Researcher: The target is a YbaB/EbfC DNA-binding family protein from Pseudonocardiaceae: MLGQDPIKAGEQLQRFAENLQQKAQRYSALHQRLGSVGVTERSAGGEVTVTVDANGVLTDLELSERTKGMDPAMVSATIMSCLRQAQAKLREQVATLVHETVGDDPAGNNIVNQYAERFPDPVDEDGDDPSLRELSIGRLEDESAERKPEPRRPRPRPLEDEDDDLGGGSILRR

The starting design is a 73-residue minibinder: QSLKEIFFNEFKEIKEFLEKMKKRFEESGKGNEIMKEEWKAPYDEMKKEADDFEKEIKEFLKKEEEKEEKKKQ

Where do they meet?

Modeller: Two binder helices lie along the target's N-terminal tail and the helical stretch from P6 to L34. The binder's connecting loop and the start of its second helix reach target N55 and the region from A107 to R118. All structures and effects here are computed predictions, with no experiment to confirm them.

Researcher: What do F7Y and F60Y do to the starting design?

Modeller: Predicted binding is reduced. Binder Y7 keeps target A9 and L13 but leaves G10. Y60 hydrogen-bonds to the backbone of target G3 and Q4 but gives up D5 and P6, and the pose shifts. The added hydroxyls may fit poorly against this largely nonpolar patch.

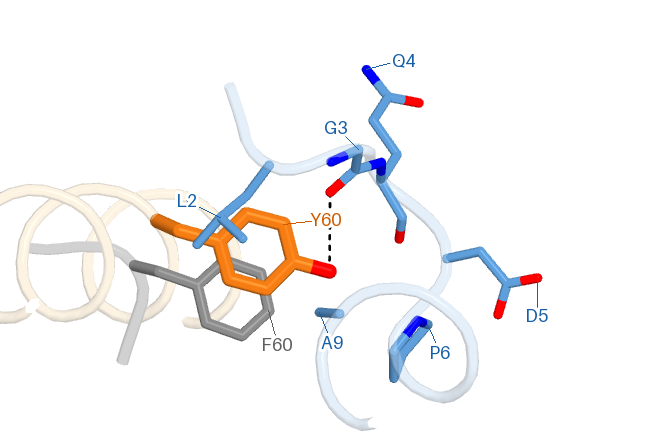
F60Y beside target L2, G3, Q4, D5, P6 and A9, with the old side chain gray, the new one orange and target residues blue. Dashes in these pictures mark polar contacts in a single prediction; the text follows the consensus of the predictions, so the two can differ.

Researcher: What about F17T, M21H and I57L?

Modeller: Predicted binding is essentially unchanged. The small threonine loses the phenylalanine's contact with target Q21 and A24, while binder H21 settles against target A24 and S28, perhaps compensating. Binder position 57 touches target L2 either way.

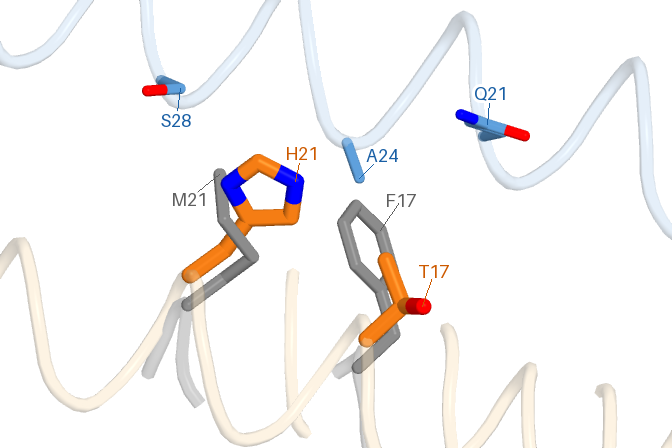
M21H and F17T with target Q21, A24 and S28.

Researcher: And S28P with E56P?

Modeller: The predicted effect is strongly negative. Binder position 28 loses a faint touch on target H31, and 56 loses target L2. Both sit in helices, where proline cannot donate a backbone hydrogen bond, so helix distortion is a likelier cause than these small losses.

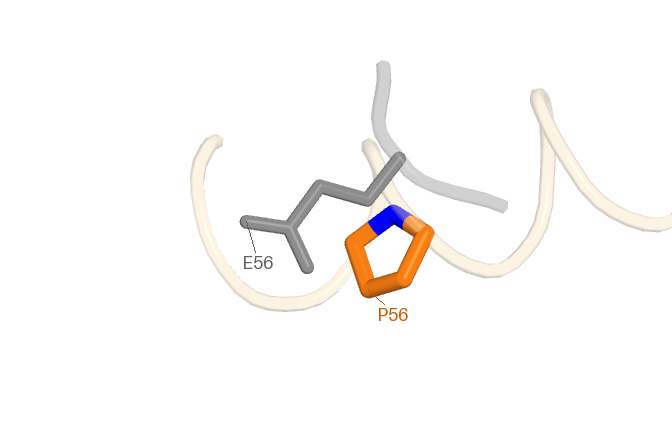
E56P, with the old binder laid onto the new pose and no target residue close enough to draw.

Researcher: How do F7Y, I14Y and E38K fare?

Modeller: The design scores far below the start, and the model cannot place it reliably, so its contacts are unknown. Lysine reverses the charge that paired binder E38 with target R118, and tyrosine may crowd target A17, where binder I14 sat. Neither explanation is isolated.

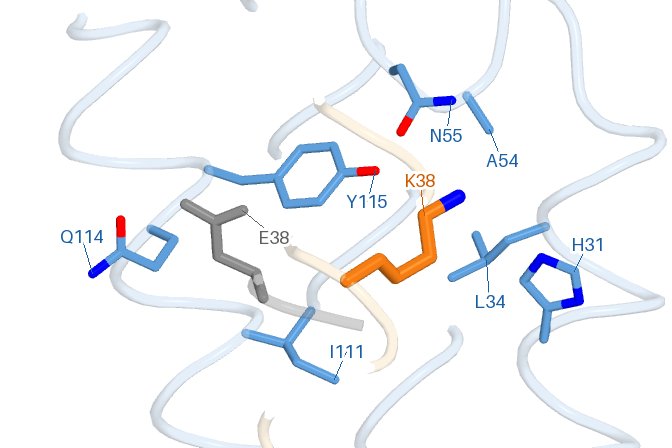
E38K laid onto the earlier pose, with target H31, L34, A54, N55, I111, Q114 and Y115.

Researcher: What happens with F17L and L18F?

Modeller: This design is much less likely to bind, by the model, and has no dependable pose. Binder F17 lay against target Q21 and A24, and L18 against target L20. Since an earlier design tolerated losing F17, suspicion falls on the bulkier ring at 18, though that is an inference.

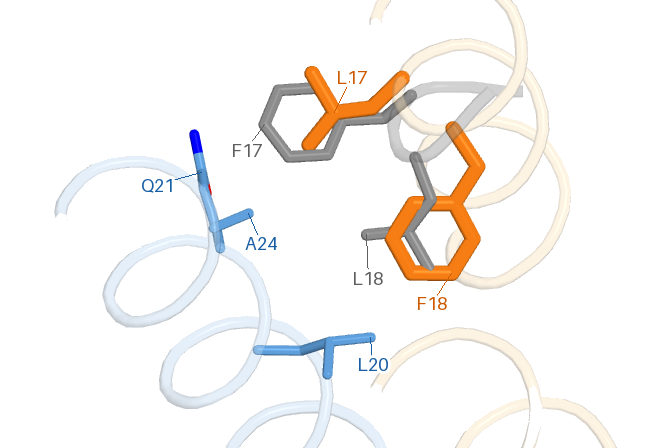
F17L and L18F laid onto the earlier pose, with target L20, Q21 and A24.

Researcher: What about E10R and F25L?

Modeller: Predicted binding is improved, making this the best design so far, and both substitutions carry forward. Binder R10 keeps the contact with target L13 and adds a hydrogen bond to Q14, which suits its long, hydrogen-donating side chain. Binder L25 touches target Y27 as well as H31. Either substitution could be responsible.

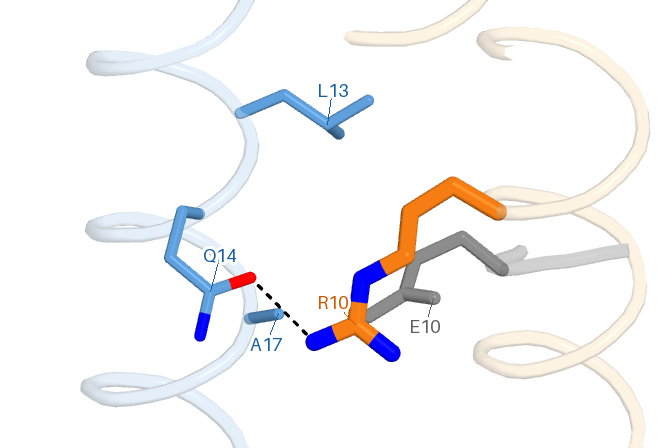
E10R with target L13, Q14 and A17.

Researcher: On that background, what do R24T, E38S and W39H do?

Modeller: The design scores below the best design so far. Binder position 24 loses a marginal contact with target S28. Serine at 38 still hydrogen-bonds to target Q114 but no longer reaches N110. Binder H39 bonds to target H31 and touches L34, yet these gains apparently do not offset the smaller side chains.

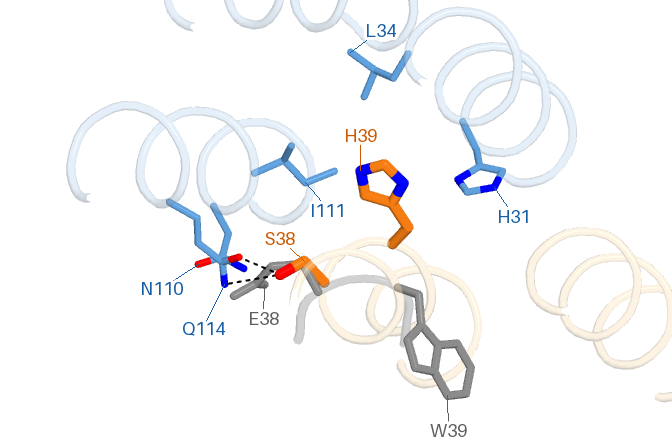
E38S and W39H with target H31, L34, N110, I111 and Q114.

Researcher: And L25Q, I34L and M35S?

Modeller: The predicted effect is about neutral, although the pose shifts. Binder Q25 keeps target H31 but loses Y27, and leucine at 34 stays against target Y115, R118 and F119. Serine at 35 trades target H31 and I111 for Q114, while binder W39 gains target L30, H31 and L34, possibly making up the difference.

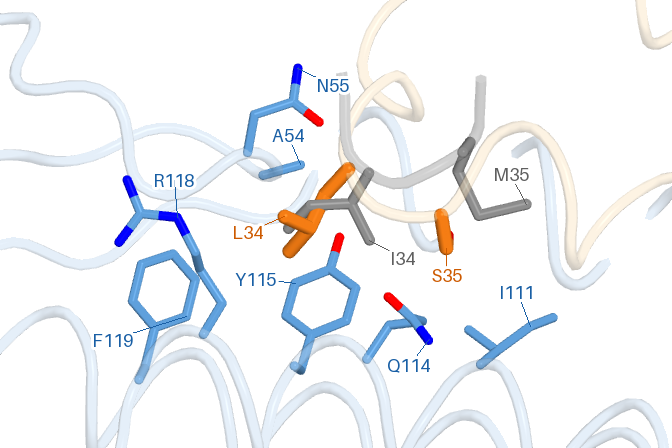
I34L and M35S with target A54, N55, I111, Q114, Y115, R118 and F119.

Researcher: How about M21L with E38L?

Modeller: The design is less likely to bind, by the model. Binder position 21 still touches target A24. Leucine at 38 moves to target I111 and Y115, giving up N110 and the hydrogen bond to Q114. That polar bond may matter, but serine kept it in a design that also declined.

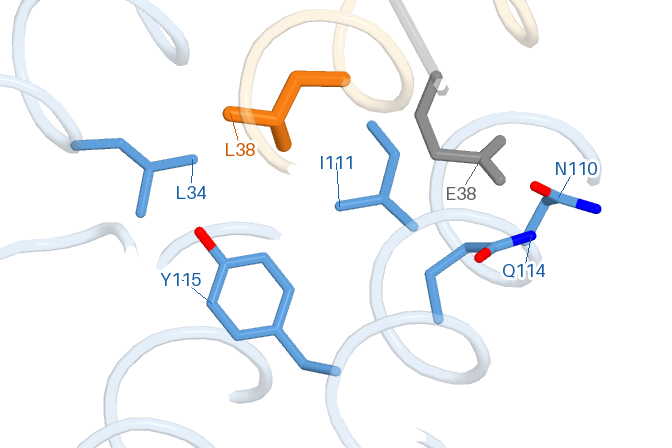
E38L with target L34, N110, I111, Q114 and Y115.

Researcher: What comes of R24M, E56G and F60L?

Modeller: Predicted binding is reduced. Binder M24 gains firmer contact with target S28, but G56 only grazes target L2, and glycine tends to loosen helices. Binder F60 covered target L2, Q4, D5, P6 and A9, whereas leucine reaches only Q4. A broad ring probably suits that surface better.

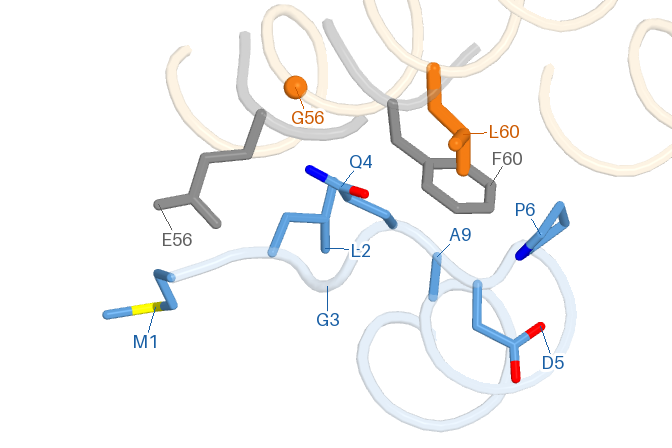
F60L and E56G with target M1, L2, G3, Q4, D5, P6 and A9.

Researcher: And R10K with E33R?

Modeller: The design scores about level with the best design so far. Lysine reproduces arginine's contact with target L13 and its hydrogen bond to Q14, suggesting that either long, basic side chain serves. Binder position 33 loses its backbone hydrogen bond to target N55 at no evident net cost.

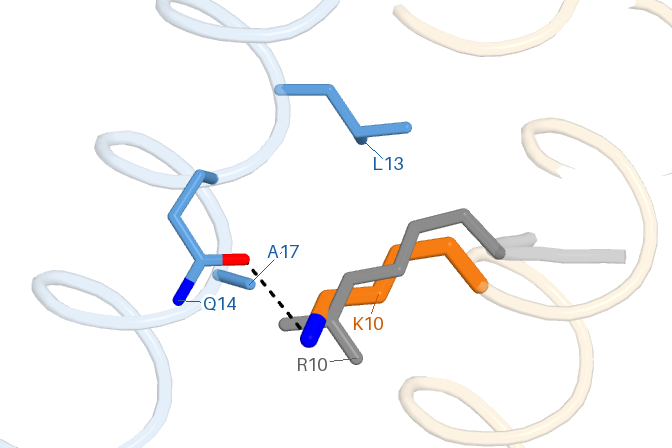
R10K with target L13, Q14 and A17.

Researcher: What do E38H, M46I and E49R do?

Modeller: Predicted binding is sharply reduced, and the pose moves. Binder H38 still bonds to target Q114, and I46 keeps target L20, K23 and A24. Binder E49 formed a salt bridge with target K23, where arginine now sets positive charge against positive. Repulsion is a plausible contributor.

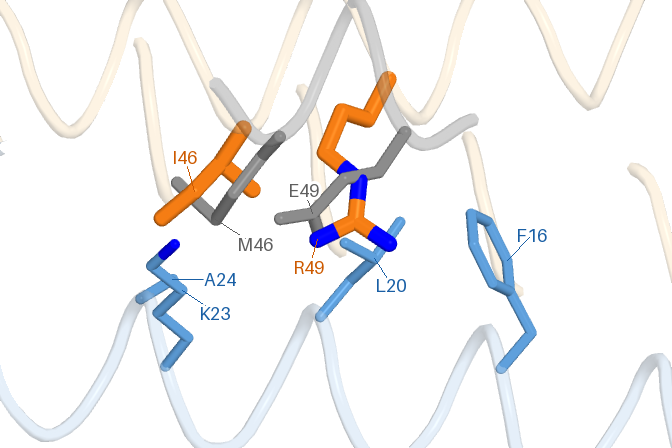
M46I and E49R with target F16, L20, K23 and A24.

Researcher: What about L18F with E33F?

Modeller: The predicted effect is negative and large. Binder F33 exchanges a backbone bond to target N55 for contact with H31. Binder F18 touches target A24 as well as L20, but R10 loses its bond to target Q14. Both designs containing L18F fall steeply, hinting that the ring displaces its neighbours.

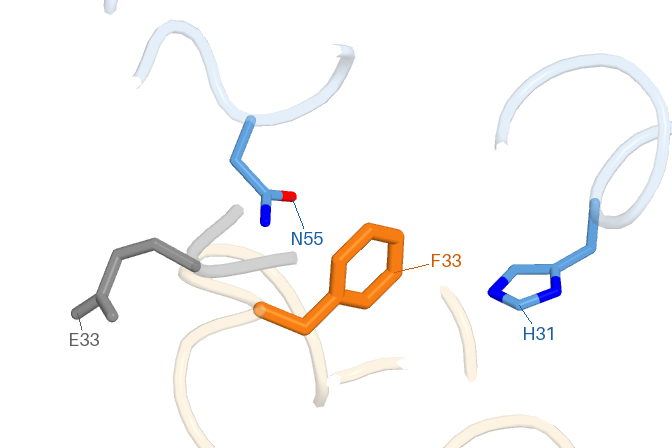
E33F with target H31 and N55.

Researcher: And E33K, P42F and F53E?

Modeller: This scores far below the best design so far. Binder K33 keeps the backbone bond to target N55, and F42 adds target K23 and A24 to Y27 and A107. Glutamate at 53 bonds to target Q12 and keeps F16 but abandons L2 and L13. Placing charge in that hydrophobic patch is probably costly.

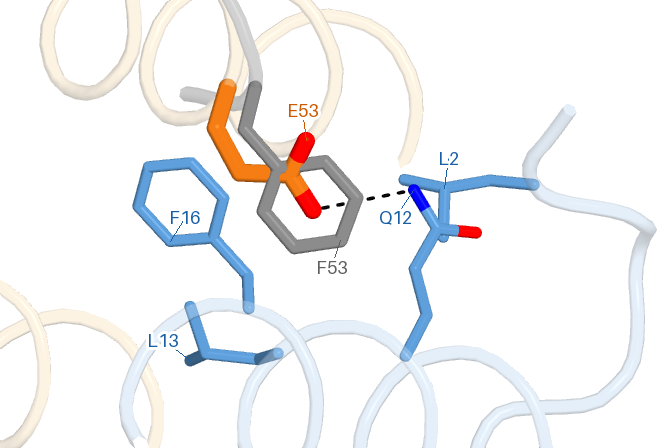
F53E with target L2, Q12, L13 and F16.

Researcher: How do G29S, I34F and E64Y fare?

Modeller: The design is more likely to bind, by the model, and becomes the best design so far, carrying all three forward. Binder F34 lies against target N55, Y115, R118 and F119, an aromatic-rich patch suited to a ring, though it loses Q114. Y64 rests on target P6, which glutamate only brushed. Binder S29 grazes target H31 and may steady the helix. Their separate contributions are unknown.

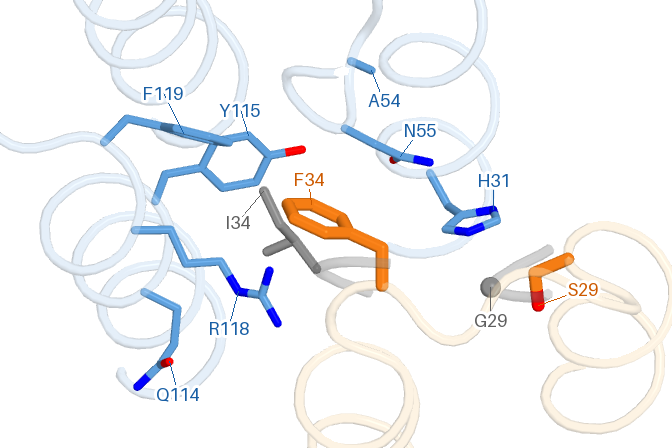
I34F and G29S with target H31, A54, N55, Q114, Y115, R118 and F119.

Researcher: From there, what about S29Y, Y43H and F60Q?

Modeller: Predicted binding is greatly reduced. Binder Y29 gains contact with target H31, but histidine at 43 loses tyrosine's hydrogen bonds to the backbone of target A24 and S28, probably for lack of reach. Binder Q60 only skims target A9 and Q12, leaving the tail that phenylalanine covered.

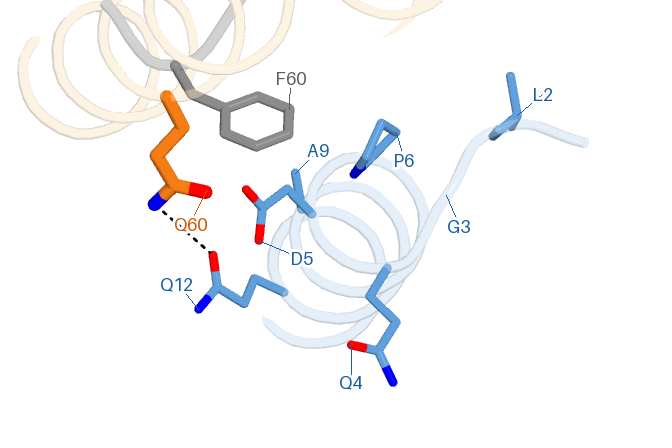
F60Q with target L2, G3, Q4, D5, P6, A9 and Q12.

Researcher: And I14L with E56K?

Modeller: The predicted effect is roughly neutral. Leucine meets target F16, A17 and L20 just as the similarly sized isoleucine did. Binder K56 has little contact with target L2, so the declines with proline and glycine there may reflect helix disruption or their accompanying substitutions.

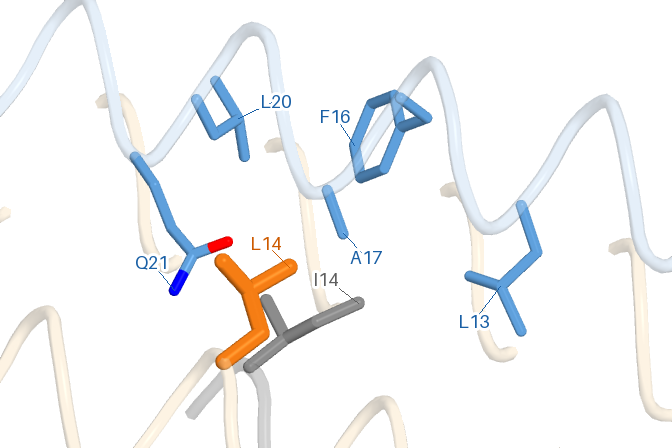
I14L with target L13, F16, A17, L20 and Q21.

Researcher: What do S28A, W39F and K67R do?

Modeller: Predicted binding is about the same, so none is kept. Binder position 28 stays marginal to target H31. Phenylalanine at 39 retains target H31, L34 and I111 while losing L30, so a smaller hydrophobic ring seems adequate. Binder R67 adds a backbone hydrogen bond to target Q4 without evident net benefit.

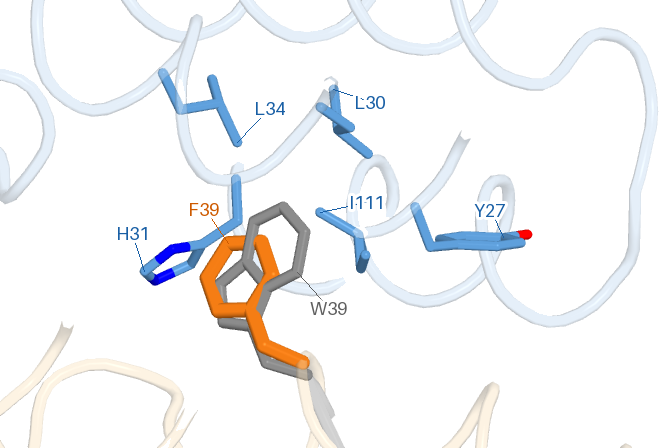
W39F with target Y27, L30, H31, L34 and I111.

Researcher: Which design is best overall?

Modeller: The one combining E10R, F25L, G29S, I34F and E64Y. It scores far above the start, and its interface is predicted with confidence.

Its sequence is: QSLKEIFFNRFKEIKEFLEKMKKRLEESSKGNEFMKEEWKAPYDEMKKEADDFEKEIKEFLKKYEEKEEKKKQ

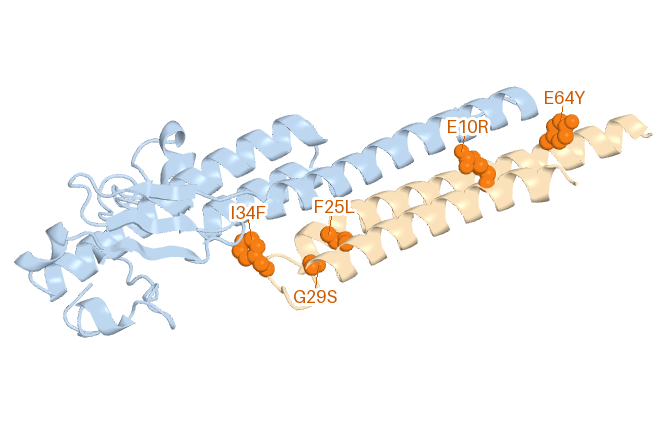
The final complex, with the target pale blue, the binder pale orange and side chains differing from the start as orange spheres.

Researcher: What does this target want from a binder?

Modeller: The predictions favor a long hydrophobic face, though grouped substitutions make each preference an inference. Toward the target's N-terminus, they favor binder F7 and F53 around target L13, F60 across the tail and Y64 on target P6. In the middle, they favor isoleucine or leucine at binder 14 and leucine at 18 against target L20. At the far end, they favor phenylalanine at binder 34 by target Y115 and F119, and tryptophan or phenylalanine at 39 by target L34 and I111.

The favored polar partners are arginine or lysine at binder 10 for target Q14, E38 beside target Q114, Y43 for the target's backbone and E49 near target K23. The predictions argue against prolines introduced into the helices, extra bulk at binder 18, charge at 53, a positive side chain facing target K23, and replacing binder F60 with anything smaller or more polar.